Student: The target is phosphoheptose isomerase from bacteria, an enzyme that helps make heptose sugars for the cell surface. The sequence used here may be only one domain of it. The binder is a minibinder, a small protein with one helix and three strands. Here are both starting sequences.

Target: MKEELAKDPKFLNAMEAAALMLKSCLAEGGTIYACGNGGSACDAMHFTEELVARYKKERPGMRARHFLDPGILTCWANDYDYTSVFERQALTFCSPKDVLLAISTSGESENVLRAVQAAKKLGSKTLGLIGRDGGNLGPACDLALVVPVQETERIQEAHITIIHILCELLES

Starting binder: SSRREEFVRALRRLGMIVTGEDDDDDDVDDYEVSYYEEDGDVYFLARNLNDGGEPVVVLVVLRN

Predicted starting complex, target first:
């Protein structure tokens, strides 16, 4: 039974489903946006860098941008609050052709959740890289990949691995 | 290597990280990867065939 489920075309593995969402976005001329805090901010920038520049293959740049511009972050956090720093950018840039990649080890990052909610209202698809039990962020994303452990560093190791797998799949 | 092999390798590494076992570059043949679906969510499990332990969930996919 489990082997037959793995061979059923309706049961695509998680990495292929996430890659399909991203490929469809790029094929329609959309942009992949990414956000996160701390190590997850680094992961967001790492992912978009590999898409725009390159990962392994020589190919045209893929439309990807992160929400970590320090001018935007510092201005908005200083003048308003940090909880809406990614929401503001989602409201400014996200459209129905786009995907927002939301990265949070806890699944409880308020500024990430608000960005996902804004992106969904604007018609974007949402993809989560999350940890622990998924938190409030998991149910909010259209698709969420949850690493079910408590240790932040283990979740981050898994997230960078997933990012590399997605890059490989997008270039295939 | 195929996309499935890379996915299985990632699940193996995630499973080893979760269980606290050392990553010694063992072949994927040392681990049985399985999954099940419950209420639209997919649970991926890895089981170490060498120690007879129970499968461990290494990744959960939420489809909303």

Where on the target does the binder sit?

Tutor: On a surface built from several pieces of the target. Helices supply residues such as Leu5, Ala6, Phe11, Ala14 and Met15, and further along Arg154, Glu157, Ala158 and Ile162. A strand runs from Leu143 to Val147, with loop residues Cys141 and Asp142 before it and Pro148 and Val149 after it. The binder lays its helix and its strands against this surface, and its third strand forms backbone hydrogen bonds with target Ala144 and Val146. Keep in mind that these structures and outcomes are all computed, not measured: a structure prediction model expects the effects, and real binding may differ.

Student: The first trial is N64Q, near the binder's C-terminal end. What does Asn64 do beforehand?

Tutor: Its side chain hydrogen-bonds to the target backbone at Gly138, Pro139 and Cys141, it packs against Pro139 and Asp142, and its own backbone bonds with Asp142. The mutation is predicted to destabilize the complex, so the starting design remains the current lead. Gln64 isn't placed reliably in the model. It carries the same amide on a longer side chain, and that extra length may not suit this spot.

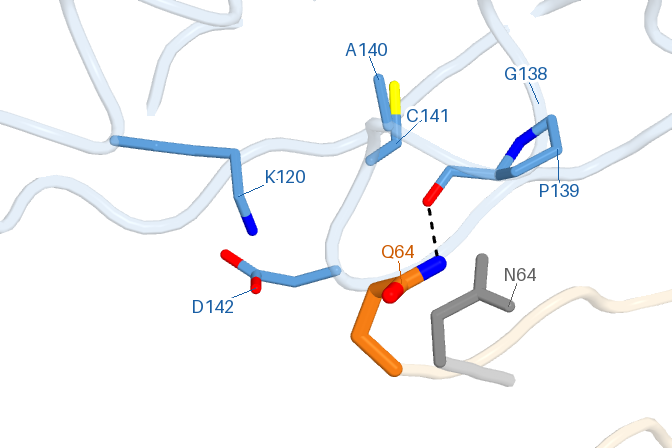
Close-up of N64Q, with the old side chain in gray, the new one in orange and target residues including Gly138, Pro139, Cys141 and Asp142 in blue. Each close-up shows one of several predicted models, with close polar atoms joined by dashes; some don't hold up in repeat predictions, and the text doesn't count them.

Student: Next is Y35A, on the binder's first strand. Does removing a whole aromatic ring matter?

Tutor: In this pose Tyr35 packs only against target Ala6. The predicted stability of the complex is about unchanged, and the current lead stays. Ala35 makes no lasting contact with the target, so the ring's single contact was probably worth little in this pose.

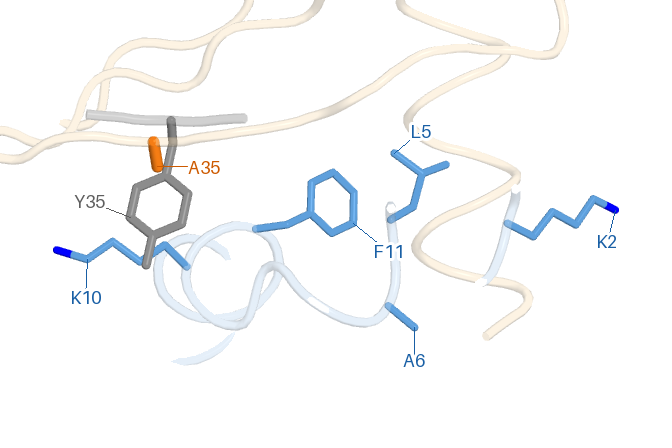
Close-up of Y35A, with target residues Lys2, Leu5, Ala6, Lys10 and Phe11.

Student: Then R63F, on the third strand. Arg63 is charged and Phe is not. What is Arg63 touching?

Tutor: Target Leu143, which is nonpolar. R63F is predicted to stabilize the complex, and it becomes the current lead. Phe63 keeps Leu143 and adds Ala14 and Ala17, so a nonpolar ring probably suits these neighbours better than a charge does. The binder also shifts. Its Tyr35 trades Ala6 for Asp8, Glu37 gains a salt bridge with Lys10, and Val42 reaches Ala14, while Asn64 gives up its bond to the Pro139 backbone.

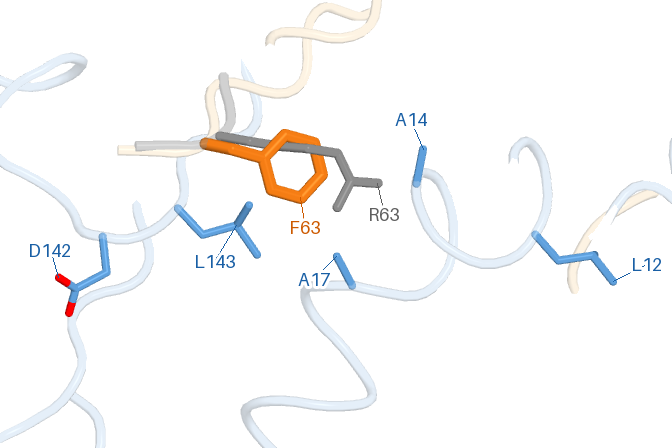
Close-up of R63F, with target residues Leu12, Ala14, Ala17, Asp142 and Leu143.

Student: With Phe63 in place, the next mutation is E32Y, on the first strand. Is Glu32 doing much?

Tutor: It only comes near target Met1. Even so, E32Y is predicted to destabilize the complex strongly, and the R63F design stays in the lead. Tyr32 gains no more than a light brush with Ala6. As the pose moves, the binder loses the salt bridge from Glu37 to Lys10 and the packing of Val42 on Ala14, though Val61 picks up Ala14. Losing that salt bridge may be part of the cost.

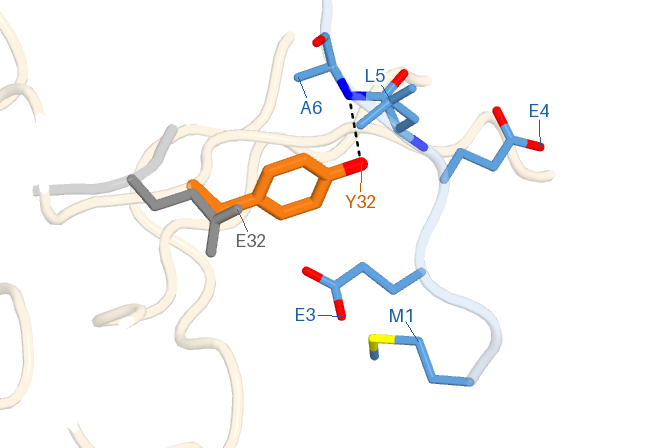
Close-up of E32Y, with target residues Met1, Glu3, Glu4, Leu5 and Ala6.

Student: Now a pair on the helix, E6F/F7L. What do those two positions touch?

Tutor: Glu6 has no lasting contact with the target, while Phe7 packs on Val147 and Val149. Together the mutations are predicted to stabilize the complex by a large margin, and the double mutant is the new current lead. Leu7 keeps both valines and adds Arg154 and Ala158. Phe6, like Glu6, touches nothing steadily. The smaller Leu7 may nestle better among these residues, but the two changes arrive together, so neither can be given the credit.

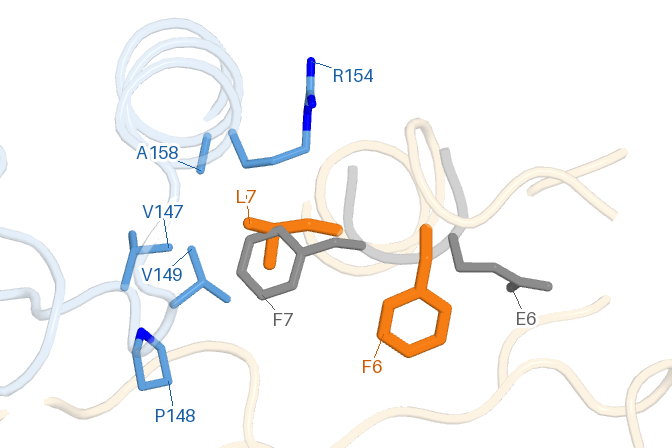
Close-up of E6F/F7L, with target residues Val147, Pro148, Val149, Arg154 and Ala158.

Student: R4L comes next, on the same helix. Isn't Arg4 beside another arginine?

Tutor: Yes, it packs on target Arg154 despite the matching charges. Yet R4L is predicted to destabilize the complex severely, and the current lead holds. Leu4 packs on Glu157 instead, and the binder shifts so that Leu7 loses Val147, Val149 and Arg154, while Tyr36 gains Glu3. An uncharged side chain is probably a poor match for such a charged neighbourhood.

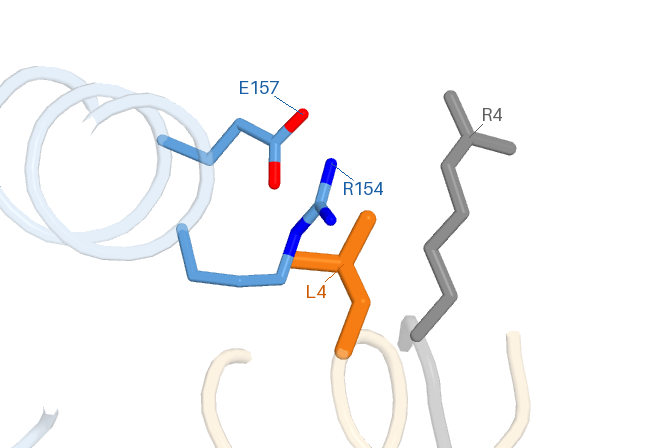
Close-up of R4L, with target residues Arg154 and Glu157.

Student: What about M16L? Both side chains are nonpolar.

Tutor: Met16 makes no steady contact with the target, and neither does Leu16. The prediction is essentially neutral, so the current lead stays. The pose does change: binder Arg3 forms a salt bridge with Glu16 but nears Lys23, and Arg4 leaves Arg154 to hydrogen-bond with the backbone of Ala6. Leu7 also loses Val147. These gains and losses may roughly cancel.

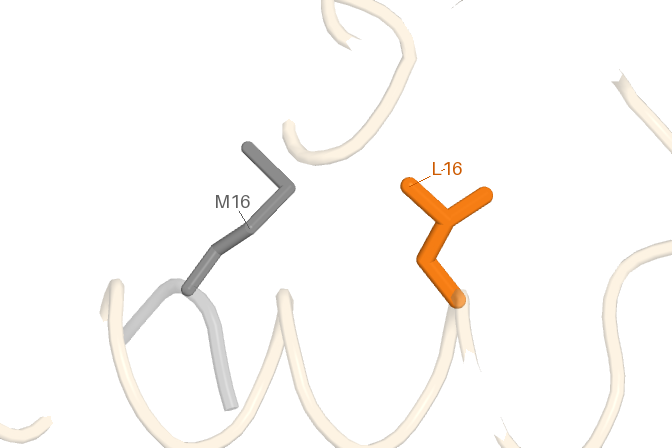
Close-up of M16L, with the old binder laid onto the new pose and no target residue close enough to be drawn.

Student: V8T swaps a nonpolar side chain for a polar one of similar size. What does Val8 contact?

Tutor: Target Glu157. V8T is predicted to leave stability about where it was, and the lead doesn't change. Thr8 sits only loosely near Ala6 and Phe11. In the shifted pose Arg3 gains a salt bridge with Glu16 and a hydrogen bond to Ser172 but comes close to Lys23; Arg4 loses Arg154 and Leu7 loses Val147. Again, the changes may offset one another.

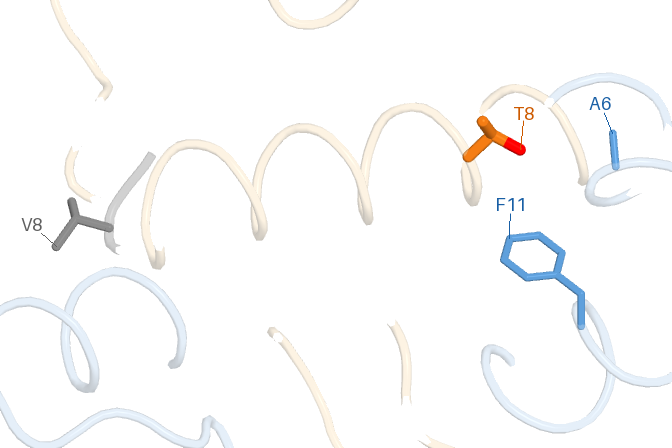
Close-up of V8T, with the old binder laid onto the new pose and target residues Ala6 and Phe11.

Student: Then A10E, which puts a large charged side chain where a tiny one was.

Tutor: In the current lead, Ala10 has no steady target contact. A10E is predicted to be strongly destabilizing, so the lead is kept. Glu10 packs on Thr161, and the shifted helix brings Arg3 to Leu169, Arg4 to Leu12 and Phe6 to Ile165. The packing of Arg4 on Arg154 and of Leu7 on Val147 is lost. The added bulk and charge may push the helix out of its preferred seat.

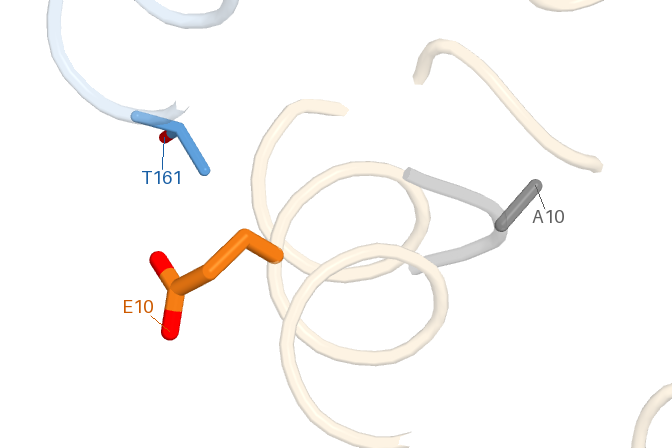
Close-up of A10E, with the old binder laid onto the new pose and target residue Thr161.

Student: E32D returns to position 32 but keeps the negative charge. Is that gentler?

Tutor: Glu32 has no lasting contact in the current lead. E32D is still predicted to destabilize the complex, though less drastically than E32Y, and the lead stands. Asp32 has no steady contact either, so the contacts don't explain this result.

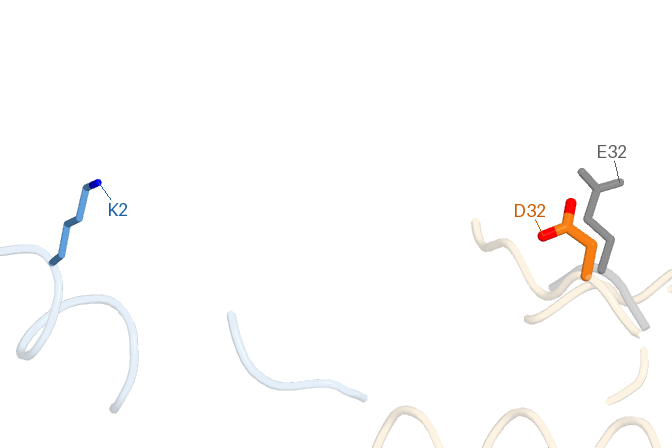
Close-up of E32D, with target residue Lys2.

Student: The next trial is R4L/V60R. Position 4 is familiar, but what does Val60 do?

Tutor: Its backbone hydrogen-bonds with target Val146, while Arg4 packs on Arg154 as before. The pair is predicted to destabilize the complex, and the lead doesn't move. Leu4 stays on Arg154 this time. Arg60 keeps the backbone bond and adds a side-chain hydrogen bond to the backbone of Asp133, while Leu11 loses Ile162. The loss is milder than with R4L alone, but without V60R by itself its share can't be settled.

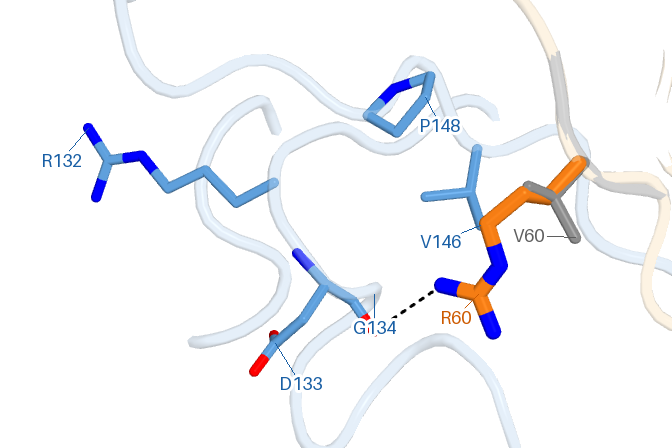
Close-up of V60R from the R4L/V60R pair, with target residues Arg132, Asp133, Gly134, Val146 and Pro148.

Student: L59Y is on the third strand. What surrounds Leu59?

Tutor: Target Met15 and Leu145, both nonpolar. L59Y is predicted to destabilize the complex greatly, and the current lead remains. The model gives Tyr59 no dependable position. A bigger side chain with a polar hydroxyl is probably unwelcome between these neighbours.

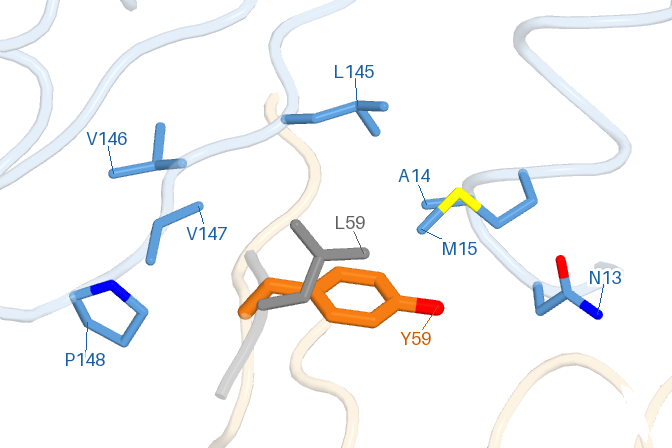
Close-up of L59Y, with target residues including Met15, Leu145, Val147 and Pro148.

Student: And L59Q, which is polar but has no ring?

Tutor: It starts from the same contacts, Met15 and Leu145. This mutation too is predicted to be heavily destabilizing, leaving the lead as it was. Gln59 is likewise poorly defined in the model. Its polar amide is likely a bad match for nonpolar surroundings.

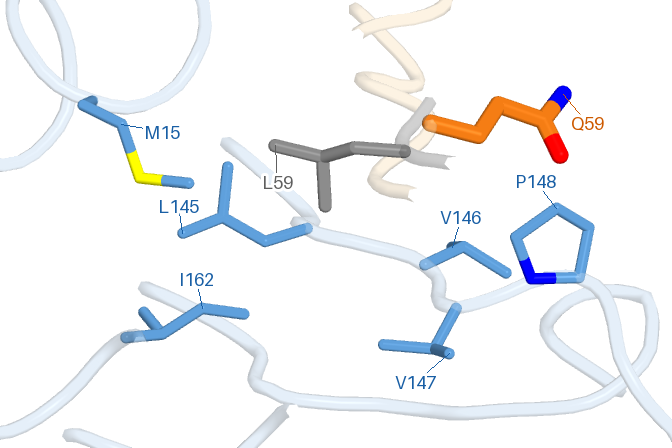
Close-up of L59Q, with target residues including Met15, Leu145, Val147 and Ile162.

Student: R4Y tries an aromatic ring at position 4. Could it stack on Arg154?

Tutor: Arg4 already packs there, and Tyr4 does too. Nevertheless, R4Y is predicted to destabilize the complex by a wide margin, and the lead is retained. Leu7 loses Arg154, and Ile17 loses Ala6 and Phe11. As with leucine, the positive charge is gone, which may be what matters.

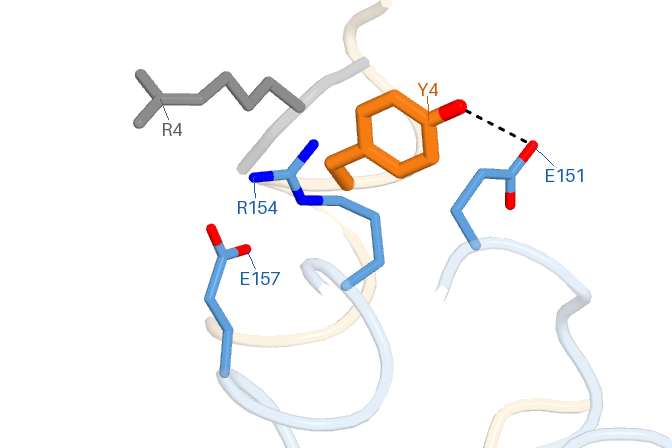
Close-up of R4Y, with target residues Glu151, Arg154 and Glu157.

Student: V33K/Y35W changes two positions on the first strand. Is Tyr35 still a minor player?

Tutor: No, its surroundings have changed since Y35A. In the current lead it packs on Leu5, Asp8, Lys10 and Phe11 and hydrogen-bonds to Asp8, whereas Val33 just grazes Leu5 and Phe11. The pair is predicted to be strongly destabilizing, and the lead survives. Neither new side chain is placed reliably. Trp lacks tyrosine's hydroxyl, which may cost the bond to Asp8, but the trial can't separate that from the effect of Lys33.

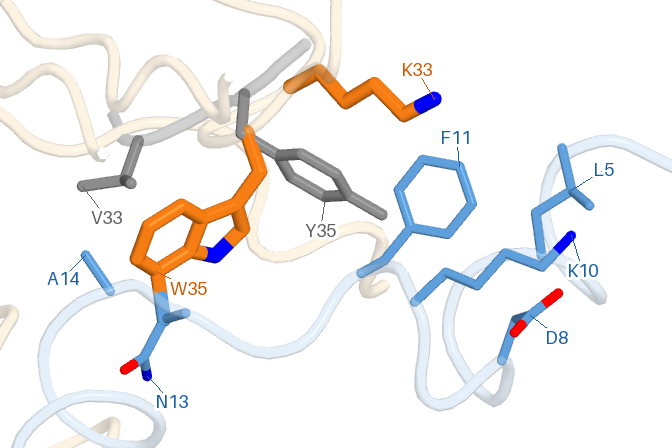
Close-up of V33K/Y35W, with target residues including Leu5, Asp8, Lys10 and Phe11.

Student: V33W/N64A revisits two positions. What is at stake at Asn64 now?

Tutor: Side-chain hydrogen bonds to the backbone of Gly138 and Cys141, packing on Pro139 and Asp142, and a backbone bond with Asp142. Val33 still only skims Leu5 and Phe11. Together the mutations are predicted to destabilize the complex severely, so the lead is unchanged. Trp33 packs on Ala6, and Ala64 keeps only its contacts with Asp142. Arg3 gains Glu16 and Ser172 but nears Lys23, while Arg4 loses Arg154 and Leu7 loses Val147. Alanine has no amide to replace asparagine's bonds, a likely cost, though Trp33 may share the blame.

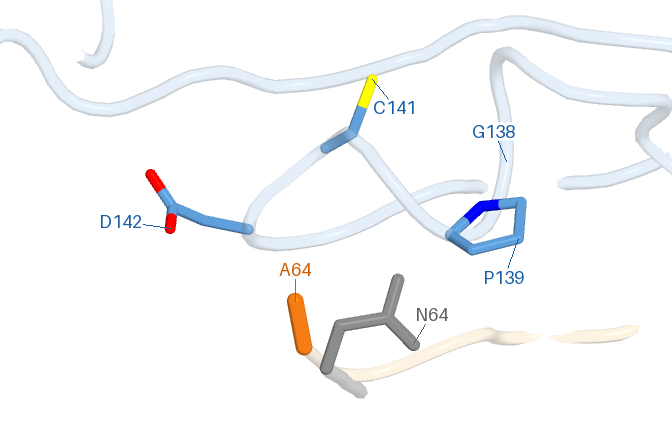
Close-up of N64A from the V33W/N64A pair, with target residues Gly138, Pro139, Cys141 and Asp142.

Student: Y31M/L59F puts a purely nonpolar ring at position 59. Does that solve the polarity problem?

Tutor: Leu59 packs on Met15 and Leu145, and Tyr31 has no steady contact. The pair is predicted to be greatly destabilizing, and the lead stays put. Phe59 keeps both contacts and adds Ile162, while Met31 touches nothing steadily. Elsewhere, Arg4 gains Glu157, but Leu7 loses Val149, Val8 loses Glu157 and Leu11 loses Ile162. Phe59's extra size may disturb the helix packing, though Y31M could contribute.

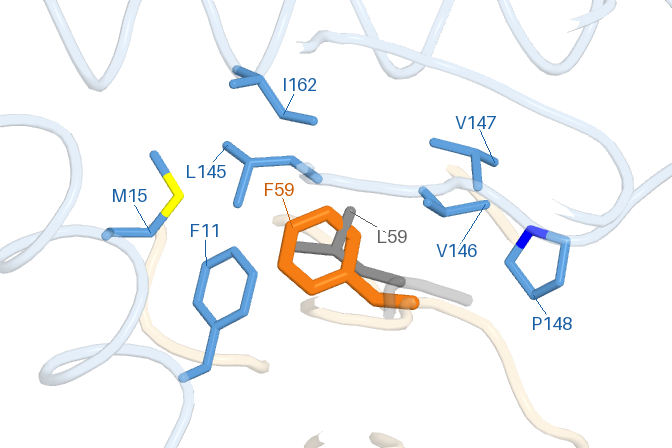
Close-up of L59F from the Y31M/L59F pair, with target residues including Met15, Leu145 and Ile162.

Student: Now V18E/E37D. What do those residues hold?

Tutor: Val18, at the far end of the helix, packs on Phe11, Met15, Glu16 and Leu169. Glu37 forms the salt bridge with Lys10. The double mutation is predicted to destabilize the complex strongly, and the current lead is kept. Neither new side chain has a steady target contact. The pose shifts, costing Leu7 its contact with Val149, Val8 with Glu157 and Leu11 with Ile162, although Asn64 regains the Pro139 backbone. A charge at position 18 probably fits poorly beside nonpolar residues and Glu16, but E37D may also contribute.

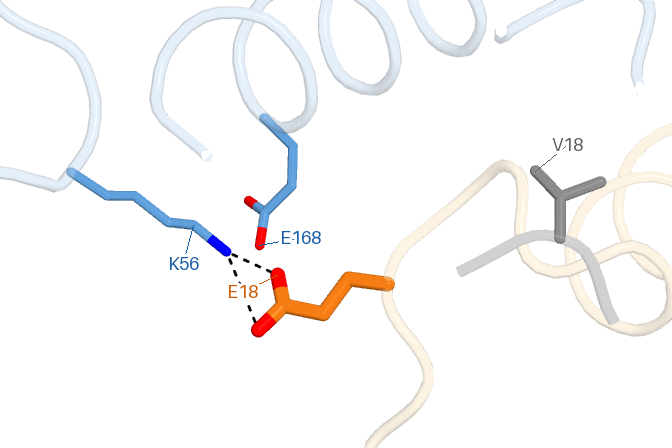
Close-up of V18E from the V18E/E37D pair, with the old binder laid onto the new pose and target residues Lys56 and Glu168.

Student: So which design is the overall best?

Tutor: The one carrying R63F and E6F/F7L, predicted to be far more stable in complex than the starting design.

Best binder: SSRREFLVRALRRLGMIVTGEDDDDDDVDDYEVSYYEEDGDVYFLARNLNDGGEPVVVLVVLFN

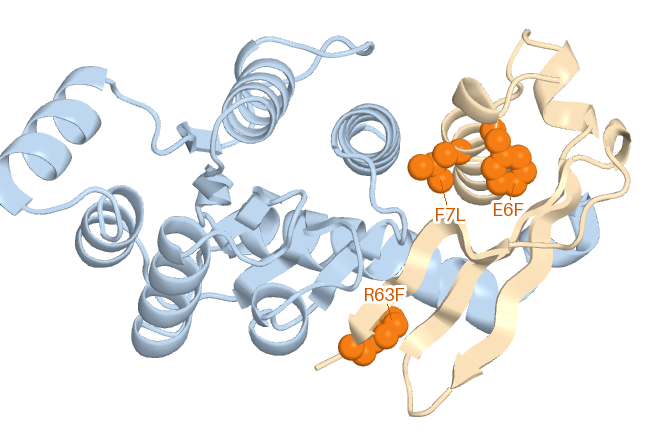
The whole final complex, with the target in pale blue, the binder in pale orange and the side chains that differ from the start as orange spheres.

Student: What, then, does this target want from a binder?

Tutor: The predictions favor nonpolar side chains where the target is nonpolar. At position 63 that means Phe against Ala14, Ala17 and Leu143. At position 59 it means Leu against Met15 and Leu145: Tyr and Gln both fare badly, and so does Phe, though only alongside Y31M. Leu7 belongs to a strongly favored pair, and Val18 looks worth keeping.

They also favor specific polar partners at the edges. Arg at position 4 beats Leu and Tyr, and Asn64 suits the loop around Gly138 and Cys141 better than Gln does, and probably better than Ala. Tyr35 and Glu37 match Asp8 and Lys10 in the final pose, but their replacements there were tested only in pairs. Glu is also favored at position 32, for reasons the contacts don't show.

What to avoid is a polar or oversized side chain at position 59, a large charged one at position 10, and the loss of Arg4's charge. Positions 8 and 16 appear more forgiving, at least of Thr and Leu respectively.